# Antibody variants against the Plexin-B3 IPT/TIG domain

The target was an IPT/TIG domain of human Plexin-B3: PSIDAVEPLTGPPEGGLALTILGSNLGRAFADVQYAVSVASRPCNPEPSLYRTSARIVCVTSPAPNGTTGPVRVAIKSQPPGISSQHFTYQ

The starting binder was an antibody Fv: VH: EVQLVQSGAEVKKPGSSVKVSCKASGGSIRRDFISWVRQAPGQGLEWMGGILPLLDEANYAQKFQGRVTITADESTSTAYMELSSLRSEDTAVYYCARISLKLSEPPEDYVSWGQGTLVTVSS VL: NFMLTQPHSVSESPGKTVTISCTRSSGSIYYGSIYWYQQRPGSAPTTVIYRNSERPSGVPDRFSGSIDSSSNSASLTISGLKTEDEADYYCQSFELALLVIVFGGGTKLTVL

In silico complex, binder last:
């Protein structure tokens, strides 16, 4: 997987924000990505209705302490992970 | 710096269509969200719709659904907006604008506006 | 669907500070990234803030943007007001997940 864009790059510590990931090789079916996404080392839960094969994952952020920051990571089984160059920050 | 250059002003009759172009210089539009925004005289900015070429996906404001078509040609780095069934209340300046989704480091200029295209609809 | 509500007008003296609010009517302000545009009469808009709080190259640091989750709003703050800041200001939300943009109604800033 390869990550081309992530939006937004900030969100509330309570979680519940829809985070959009655009890229390539982002799975062949929703089952490939259902548990594949993390944001600043926290789960980000993909929405099946907004998934577009290979190209788009929309996931809902989990809670994290205020100030938590880190990359978006898409780790599909048996492949090197896609890692975003910019960080997401809970704030 | 990416610049957006729009096609020239147009005078149209009611019931006709107009197609406005928006050419980006300085890079690919593949990872840009290209919006069309209009402004009637003395009024605020009104979003019409936009396209993300990466996904080959367009979305339209409810008010314009069925009358507007937005397309992009990545090979020429040009976006188009076509508005049909023109009425006098469609007289406005039409802007294209881009929001870059690139994850470059360091960040480039993320937002650009075209110069605007006046479309006048009169009998 | 939601609206972004801005005051119709604000005014303040040169050298002072003004804040323009942008309140989202439903859903969290965080669901979209907030952009602020300045528009002078007869000109295309220009960007003064992108992605909630970032300034483009060439925009003075007296312009700042912020998000307040408790009031579900964004704010543009202009300190050290100059007469050249007199313009219309628009907030915009961009929701990439839905490919949707919403504009606020605009605010006329007068520098007295």
């Amino acid at each position: 997987p390869s990550i081309d864009a992530v939006e937004p790059l900030t969100g509330p510590p309570e979680g519940g924000l829809a985070l959009t990931i655009l890229g390539s090789n982002l799975g062949r079916a929703f089952a490939d990505v259902q548990y594949a996404v993390s944001v600043a080392s926290r789960p980000c839960n993909p929405e099946p209705s907004l998934y577009r094969t290979s190209a788009r994952i929309v996931c809902v952020t989990s809670p994290a302490p205020n100030g938590t920051t880190g990359p978006v990571r898409v780790a599909i089984k048996s492949q090197p992970p896609g890692i975003s160059s910019q960080h997401f920050t809970y704030q | 710096e990416v610049q957006l250059v729009q096609s020239g002003a147009e005078v149209k009759k009611p019931g006709s269509s107009v197609k406005v172009s928006c050419k980006a210089s300085g890079g690919s539009i593949r990872r840009d969200f290209i919006s069309w925004v209009r402004q009637a005289p003395g009024q605020g900015l009104e979003w019409m719709g936009g396209i993300l070429p990466l996904l080959d996906e367009a979305n339209y404001a409810q008010k314009f659904q069925g009358r507007v078509t937005i397309t992009a040609d990545e090979s020429t780095s040009t976006a188009y907006m076509e508005l049909s069934s023109l009425r006098s209340e469609d007289t406005a300046v039409y802007y294209c604008a881009r929001i870059s989704l690139k994850l470059s480091e360091p960040p480039e200029d993320y937002v650009s506006w075209g110069q605007g295209t006046l479309v006048t609809v009169s009998s | 669907n939601f609206m972004l509500t801005q005051p119709h007008s604000v005014s303040e003296s040169p050298g002072k500070t003004v804040t323009i609010s942008c309140t989202r009517s439903s859903g969290s302000i965080y669901y979209g990234s907030i952009y602020w545009y300045q528009q002078r009469p007869g000109s295309a808009p220009t960007t003064v803030i992108y992605r909630n709080s970032e300034r483009p190259s060439g925009v003075p640091d007296r312009f700042s943007g912020s998000i307040d989750s408790s009031s579900n709003s964004a704010s543009l703050t202009i300190s050290g007001l100059k007469t050249e800041d007199e313009a219309d200001y628009y907030c915009q939300s961009f929701e990439l997940a839905l490919l949707v943009i919403v504009f606020g109604g605009g605010t006329k800033l007068t520098v007295l």

Binder residues are marked HC (heavy chain) or LC (light chain), and unmarked residues belong to the target. Numbering is sequential along each chain and follows no antibody scheme. Every structure and effect on binding came from a prediction model, and none was measured.

The site centered on strands carrying acidic Asp4 and Glu7 and hydrophobic Leu22. In the starting design, CDR-H1 met Asp4, CDR-H2 covered Leu22, Arg52 and Arg56, and CDR-H3 lay against Asp4, Ala5 and the loop bearing Ser85 and Gln86. The light chain surrounded Glu7 and reached Thr20 and the loop around Pro12. Each trial was compared with the best design so far, the incumbent.

## 1. HC E105D and LC N52D

HC Glu105 in CDR-H3 had no steady target contact, while LC Asn52 in CDR-L2 hydrogen-bonded to Thr10. With these replacements, predicted binding suffered, and the starting design stayed. No reliable pose emerged to explain the loss, and neither replacement could be blamed alone.

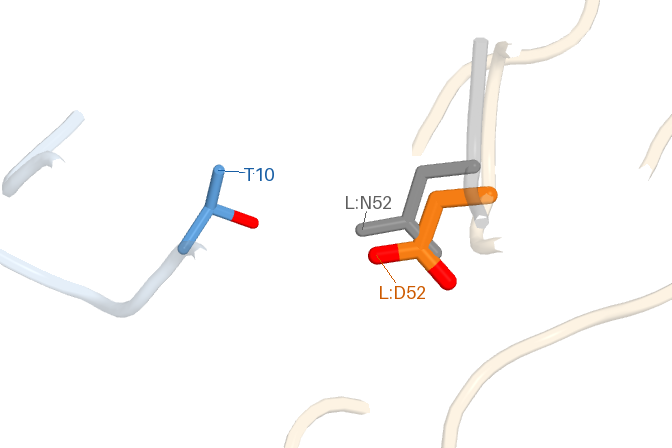
LC N52D is shown beside Thr10, with the old side chain gray, the new one orange and the target blue. These views use one predicted model apiece and draw its polar contacts as dashes; the discussion ignores those that don't recur across predictions.

## 2. HC L103F

HC Leu103 in CDR-H3 rested against Asp4, Ala5 and Gln86, with a backbone hydrogen bond to Ser85. The computed binding call for L103F was no change, so leucine remained. The pose was uncertain, but the result suggested room for a larger hydrophobic side chain.

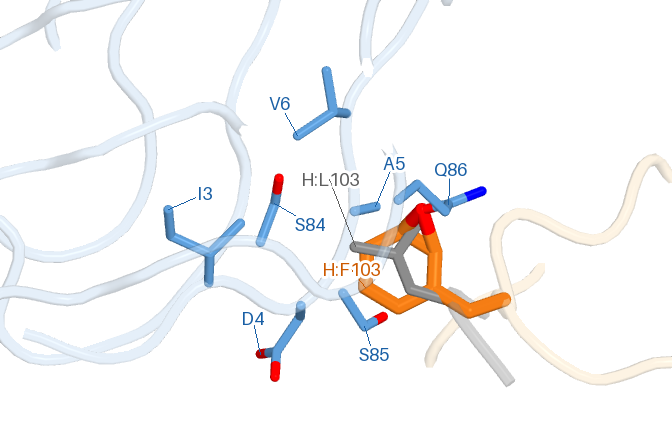
HC L103F is shown with target Ile3 to Val6 and Ser84 to Gln86.

## 3. HC L101E

HC Leu101 in CDR-H3 only grazed Asp4, Ala5 and Leu22. Given L101E, the model expected diminished binding, and the incumbent stood. There was no dependable pose, though a carboxylate would plausibly be unwelcome beside a strand bearing Asp4 and Glu7.

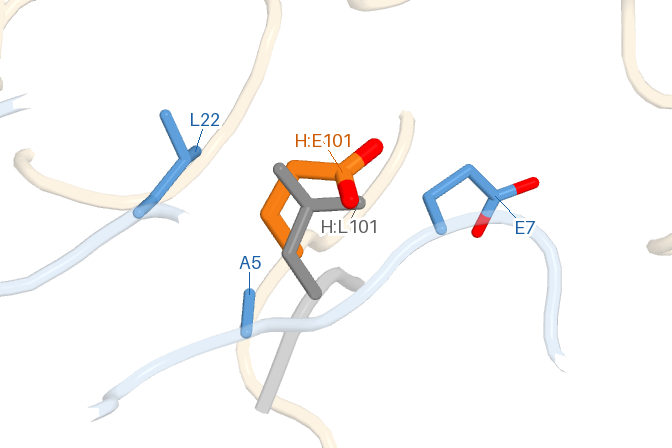
HC L101E is shown with target Ala5, Glu7 and Leu22.

## 4. HC R31F

HC Arg31 in CDR-H1 lay against Asp4 and formed a salt bridge with it. In a word, the prediction for R31F was better, and by a large margin, making this the incumbent.

HC Phe31 still leaned on Asp4. HC Leu103 gained a backbone-to-backbone hydrogen bond with Asp4 and contact with Val6, and HC Leu52 reached Leu22. Meanwhile LC Tyr31 left Leu17 and LC Leu96 left Leu22. The ring probably let the heavy chain seat more closely, outweighing the lost salt bridge.

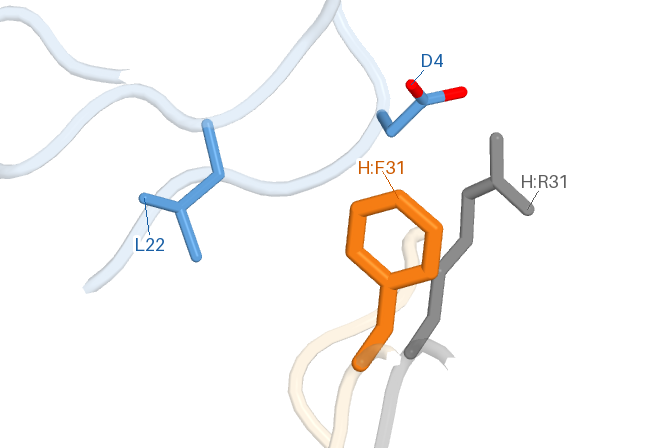
HC R31F is shown with target Asp4 and Leu22.

## 5. HC L103S

HC Leu103 now touched Asp4, Ala5, Val6 and Gln86 and paired its backbone with that of Asp4. The L103S variant was predicted to bind far worse and was dropped.

Serine hydrogen-bonded to Ser85 and touched Gln86 but lost its hold on the strand. It was probably too short to span strand and loop, and a new hydrogen bond from HC Tyr110 to Gln86 did not compensate.

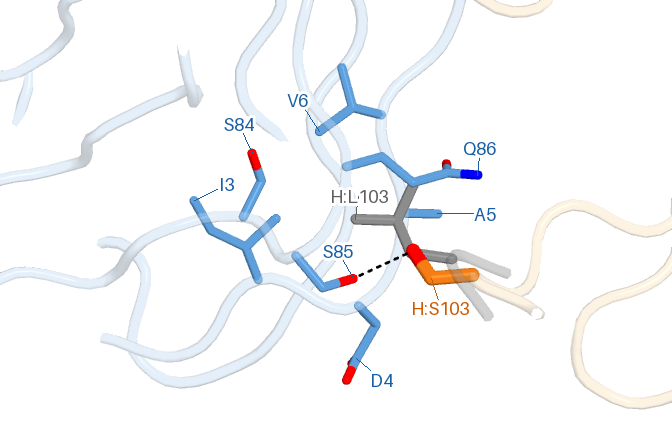
HC L103S is shown with target Ile3 to Val6 and Ser84 to Gln86.

## 6. HC L54W and LC R51Y

HC Leu54 in CDR-H2 sat against Leu22, while LC Arg51 in CDR-L2 formed a salt bridge with Glu7 and touched Leu9. For this variant, the modelled interface bound far worse, and neither replacement was kept. No trustworthy pose was available. Added bulk near Leu22 and removal of the charge facing Glu7 were both possible causes.

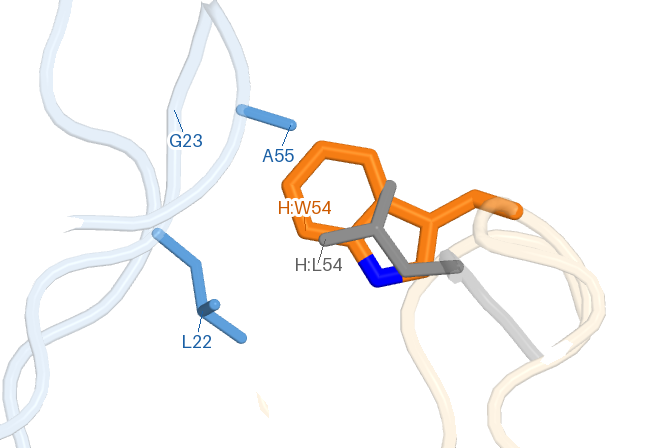
HC L54W is shown with target Leu22, Gly23 and Ala55.

## 7. LC S28N

LC Ser28 in CDR-L1 made no lasting contact with the target. With S28N, predicted binding improved, and the variant became the incumbent.

Asparagine just brushed Pro12. HC Phe31 gained contact with Leu22, and LC Tyr30 traded its hydrogen bond to the Gln91 backbone for packing against that residue. These small shifts did not clearly explain the gain.

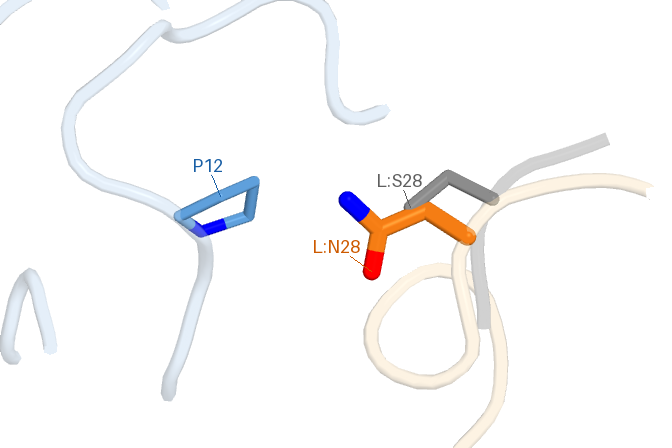
LC S28N is shown with target Pro12.

## 8. HC E57M

HC Glu57 in CDR-H2 formed salt bridges with Arg52 and Arg56. The computed binding call for E57M was a loss, so glutamate stayed.

Methionine lay along the arginines but could not balance their charge, the likely cause. HC Leu103 also lost its hold on Asp4 and HC Phe31 left Leu22, although HC Lys102 gained a salt bridge with Asp4.

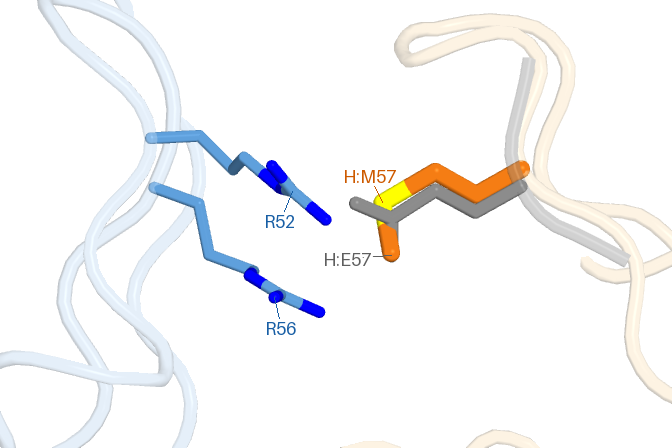
HC E57M is shown with target Arg52 and Arg56.

## 9. LC S33K

LC Ser33 in CDR-L1 hydrogen-bonded to Glu7. Given S33K, the model expected greatly diminished binding, and serine was retained. The pose was unresolved. Although lysine complements glutamate in charge, it may have been too long for a space suited to a small hydroxyl group.

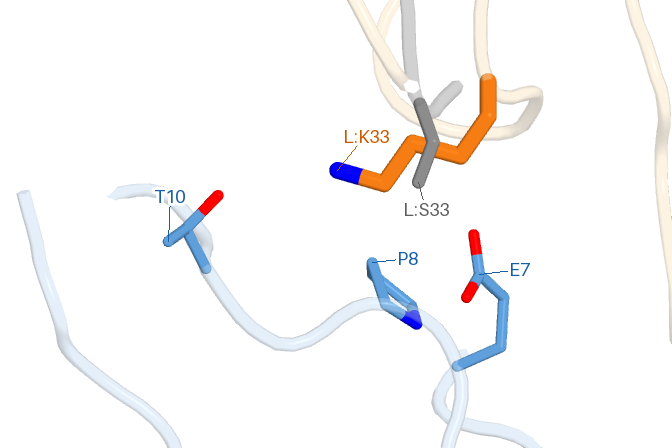
LC S33K is shown with target Glu7, Pro8 and Thr10.

## 10. LC F94L and LC L96I

In CDR-L3, LC Phe94 rested on Glu7, and LC Leu96 on Glu7 and Thr20. In a word, the prediction for the pair was neutral, and the incumbent stood.

LC Ile96 kept the same partners, while LC Leu94 scarcely reached Glu7. Light-chain hydrogen bonds to Thr10 and Thr20 disappeared as the heavy chain gained contact with Glu7, Leu9 and Ala55, so the changes may have cancelled out.

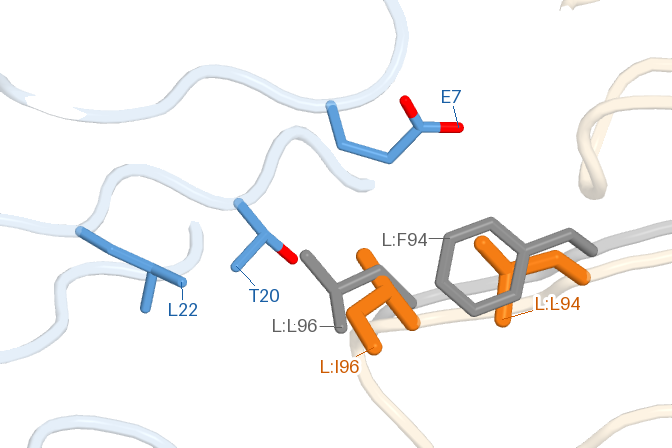
LC F94L and LC L96I are shown with target Glu7, Thr20 and Leu22.

## 11. HC L54Y

HC Leu54 made a hydrophobic contact with Leu22. The L54Y variant probably bound worse, as modelled, and was not adopted.

Tyrosine left Leu22 to touch Ala55 and hydrogen-bond to the Gly23 backbone, while HC Leu103 lost its backbone pairing with Asp4. The larger ring may have fitted this surface less well than leucine.

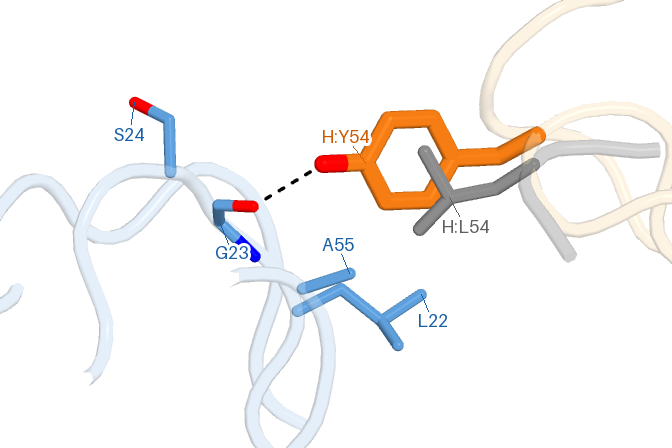
HC L54Y is shown with target Leu22, Gly23, Ser24 and Ala55.

## 12. HC L103Q

In this incumbent, HC Leu103 touched Asp4, Ala5 and Gln86 and paired with the Asp4 backbone. For the L103Q variant, the modelled interface bound about the same, so leucine stayed.

Glutamine preserved those contacts, reached Ser84 and hydrogen-bonded to the backbones of Ile3, Ser85 and Gln86. The added bonds may only have repaid the cost of burying an amide. Set beside serine, it suggested that reach mattered more than polarity.

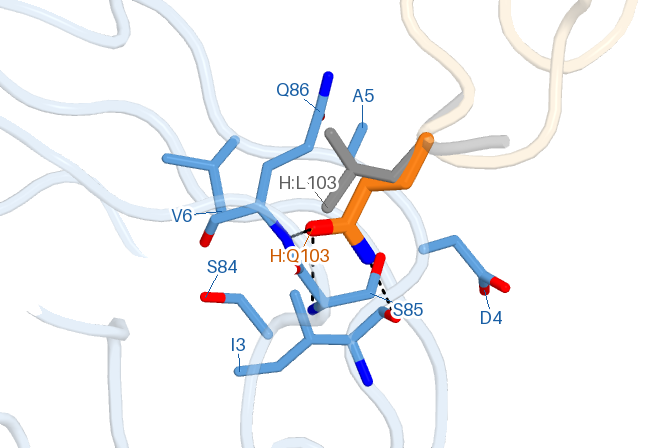
HC L103Q is shown with target Ile3 to Val6 and Ser84 to Gln86.

## 13. HC L103M

HC Leu103 again started between Asp4, Ala5 and Gln86. With L103M, predicted binding was essentially unaffected, and the incumbent remained.

Methionine touched Ile3, Ala5, Val6, Ser84 and Gln86, kept the backbone pairing with Asp4 and added a backbone hydrogen bond to Gln86. Like phenylalanine and glutamine, it appeared large enough to fill the space without improving on leucine.

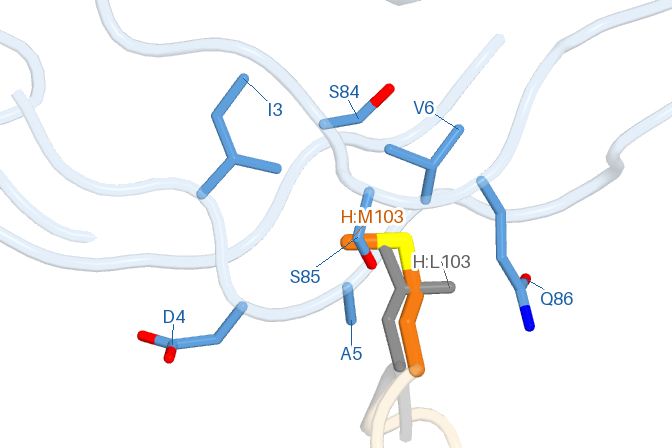
HC L103M is shown with target Ile3 to Val6 and Ser84 to Gln86.

## 14. HC F31D

HC Phe31 lay across Asp4 and Leu22. The computed binding call for F31D was a large loss, and phenylalanine stayed.

Aspartate found no stable partner, and HC Leu54 also came away from Leu22. Removing the ring while placing a negative charge near Asp4 probably loosened this whole patch.

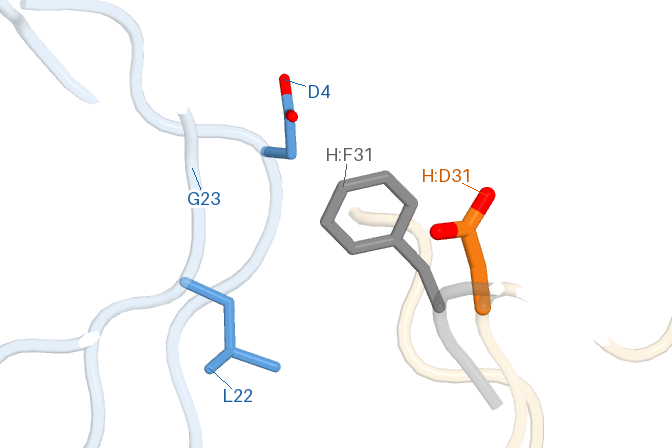
HC F31D is shown with target Asp4, Leu22 and Gly23.

## 15. HC L55E

HC Leu55 in CDR-H2 rested against Arg52 and Arg56. Given L55E, the model expected diminished binding, and the replacement was discarded.

Glutamate touched only Arg52 and formed no salt bridge, while HC Phe31 lost Leu22. Arginine offers a hydrocarbon stem as well as a charge, and this position seemed better placed for nonpolar packing than for ion pairing.

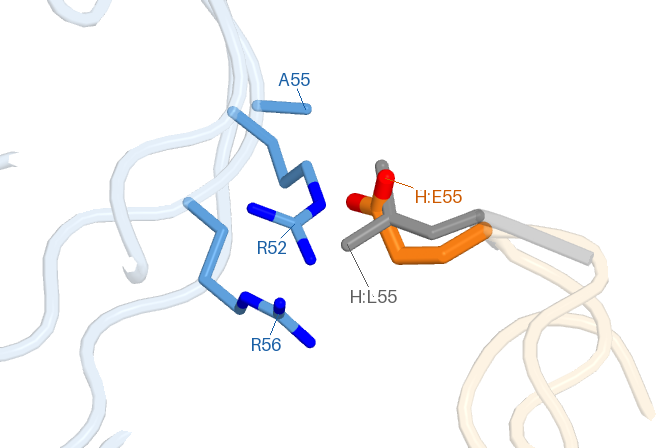
HC L55E is shown with target Arg52, Ala55 and Arg56.

## 16. HC L54W

HC Leu54, which contacted Leu22, was this time replaced by tryptophan with no accompanying change. In a word, the prediction was worse, and leucine remained.

Tryptophan covered Leu22 and Gly23, but HC Phe31 lost Leu22, suggesting crowding. The steeper fall in trial 6 hinted that LC R51Y had carried its own cost, although the incumbents differed.

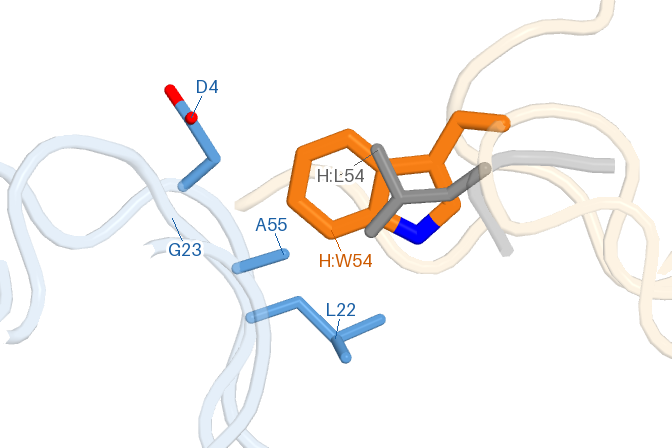
HC L54W is shown with target Asp4, Leu22, Gly23 and Ala55.

## 17. HC S104D and LC Y30G

HC Ser104 in CDR-H3 had no consistent partner, while LC Tyr30 in CDR-L1 leaned on Gln91. The variant was predicted to bind better and became the incumbent.

HC Asp104 hydrogen-bonded to Ser85 and Gln86, and LC Gly30 skimmed Thr10, Gly11, Pro12 and Leu17. HC Leu103 gained Leu9 and LC Tyr31 gained Gly16, though LC Ala97 lost its backbone hydrogen bond to Thr20. The new polar anchor, a closer fit of CDR-L1 or both could have helped, since neither replacement was tested alone.

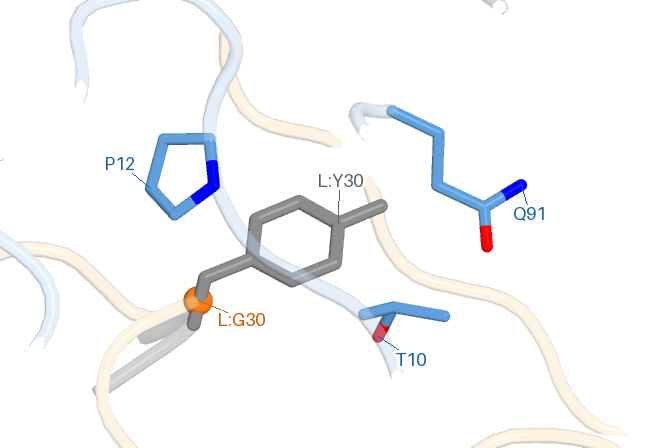
LC Y30G is shown with target Thr10, Pro12 and Gln91.

## 18. HC L101M

HC Leu101 made only glancing contact with Asp4, Ala5, Val6 and Leu22. For the L101M variant, the modelled interface bound much as before, and the incumbent stood.

Methionine paired its backbone with that of Val6 and lay against Glu7. HC Phe31 gained Ala5, while HC Leu103 lost Leu9. Another uncharged side chain seemed acceptable, but the added contacts brought no clear benefit.

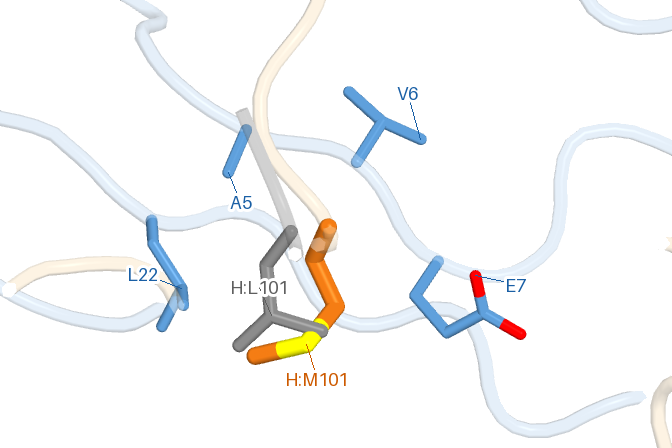
HC L101M is shown with target Ala5, Val6, Glu7 and Leu22.

## 19. HC L101R

HC Leu101 again began in loose contact with the Asp4 strand and Leu22. With R replacing L at this position, predicted binding suffered, and leucine was kept.

Arginine paired with the Val6 backbone and formed a salt bridge with Glu7, while HC Leu103 lost Leu9, as it had with methionine. The contacts alone did not explain the loss. Since glutamate also fared worse, burying either charge here was probably costly.

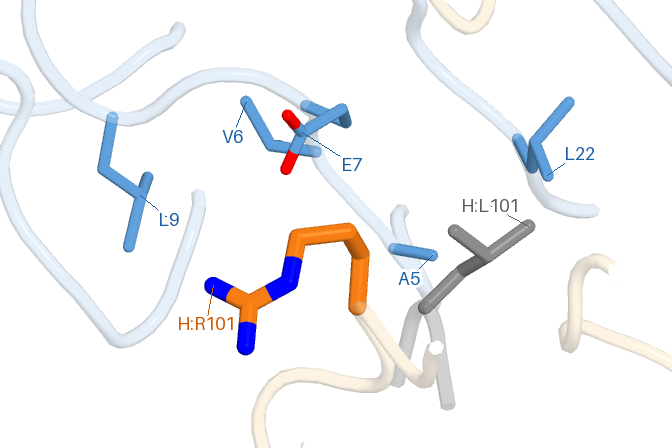
HC L101R is shown with target Ala5, Val6, Glu7, Leu9 and Leu22.

## The resulting design and what the target favored

The best design overall came from trial 17: VH: EVQLVQSGAEVKKPGSSVKVSCKASGGSIRFDFISWVRQAPGQGLEWMGGILPLLDEANYAQKFQGRVTITADESTSTAYMELSSLRSEDTAVYYCARISLKLDEPPEDYVSWGQGTLVTVSS VL: NFMLTQPHSVSESPGKTVTISCTRSSGNIGYGSIYWYQQRPGSAPTTVIYRNSERPSGVPDRFSGSIDSSSNSASLTISGLKTEDEADYYCQSFELALLVIVFGGGTKLTVL

It carried HC R31F, HC S104D, LC S28N and LC Y30G. Its interface was confidently modelled, and its predicted binding was far better than that of the start.

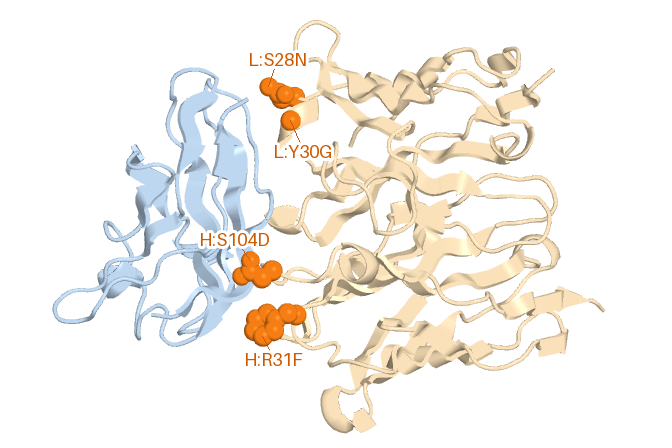
The final complex is shown with the target pale blue, the binder pale orange and the side chains that differ from the start as orange spheres.

The predictions favored hydrophobic cover around Asp4 and Leu22, with an aromatic ring at HC 31, leucine at HC 54 and leucine or methionine at HC 101. HC 103 needed enough length to span the Asp4 strand and the Gln86 loop, and leucine, methionine, glutamine and phenylalanine served about equally. Arg52 and Arg56 were best met by a nonpolar residue at HC 55 and an acid at HC 57.

On the light chain, the favored design held Glu7 with the small hydroxyl of LC Ser33 and the charge of LC Arg51, alongside hydrophobic residues at LC 94 and 96, while LC Asn52 bonded to Thr10. LC Asn28 was favored for unclear reasons, and HC Asp104 and LC Gly30 were supported only as a pair.

The predictions disfavored charge at HC 31 or 101, a short side chain at HC 103, tryptophan and probably tyrosine at HC 54, and loss of the acid at HC 57. They also disfavored glutamate at HC 55 and lysine at LC 33, where an opposite charge nearby on the target was not enough to make a charged replacement pay.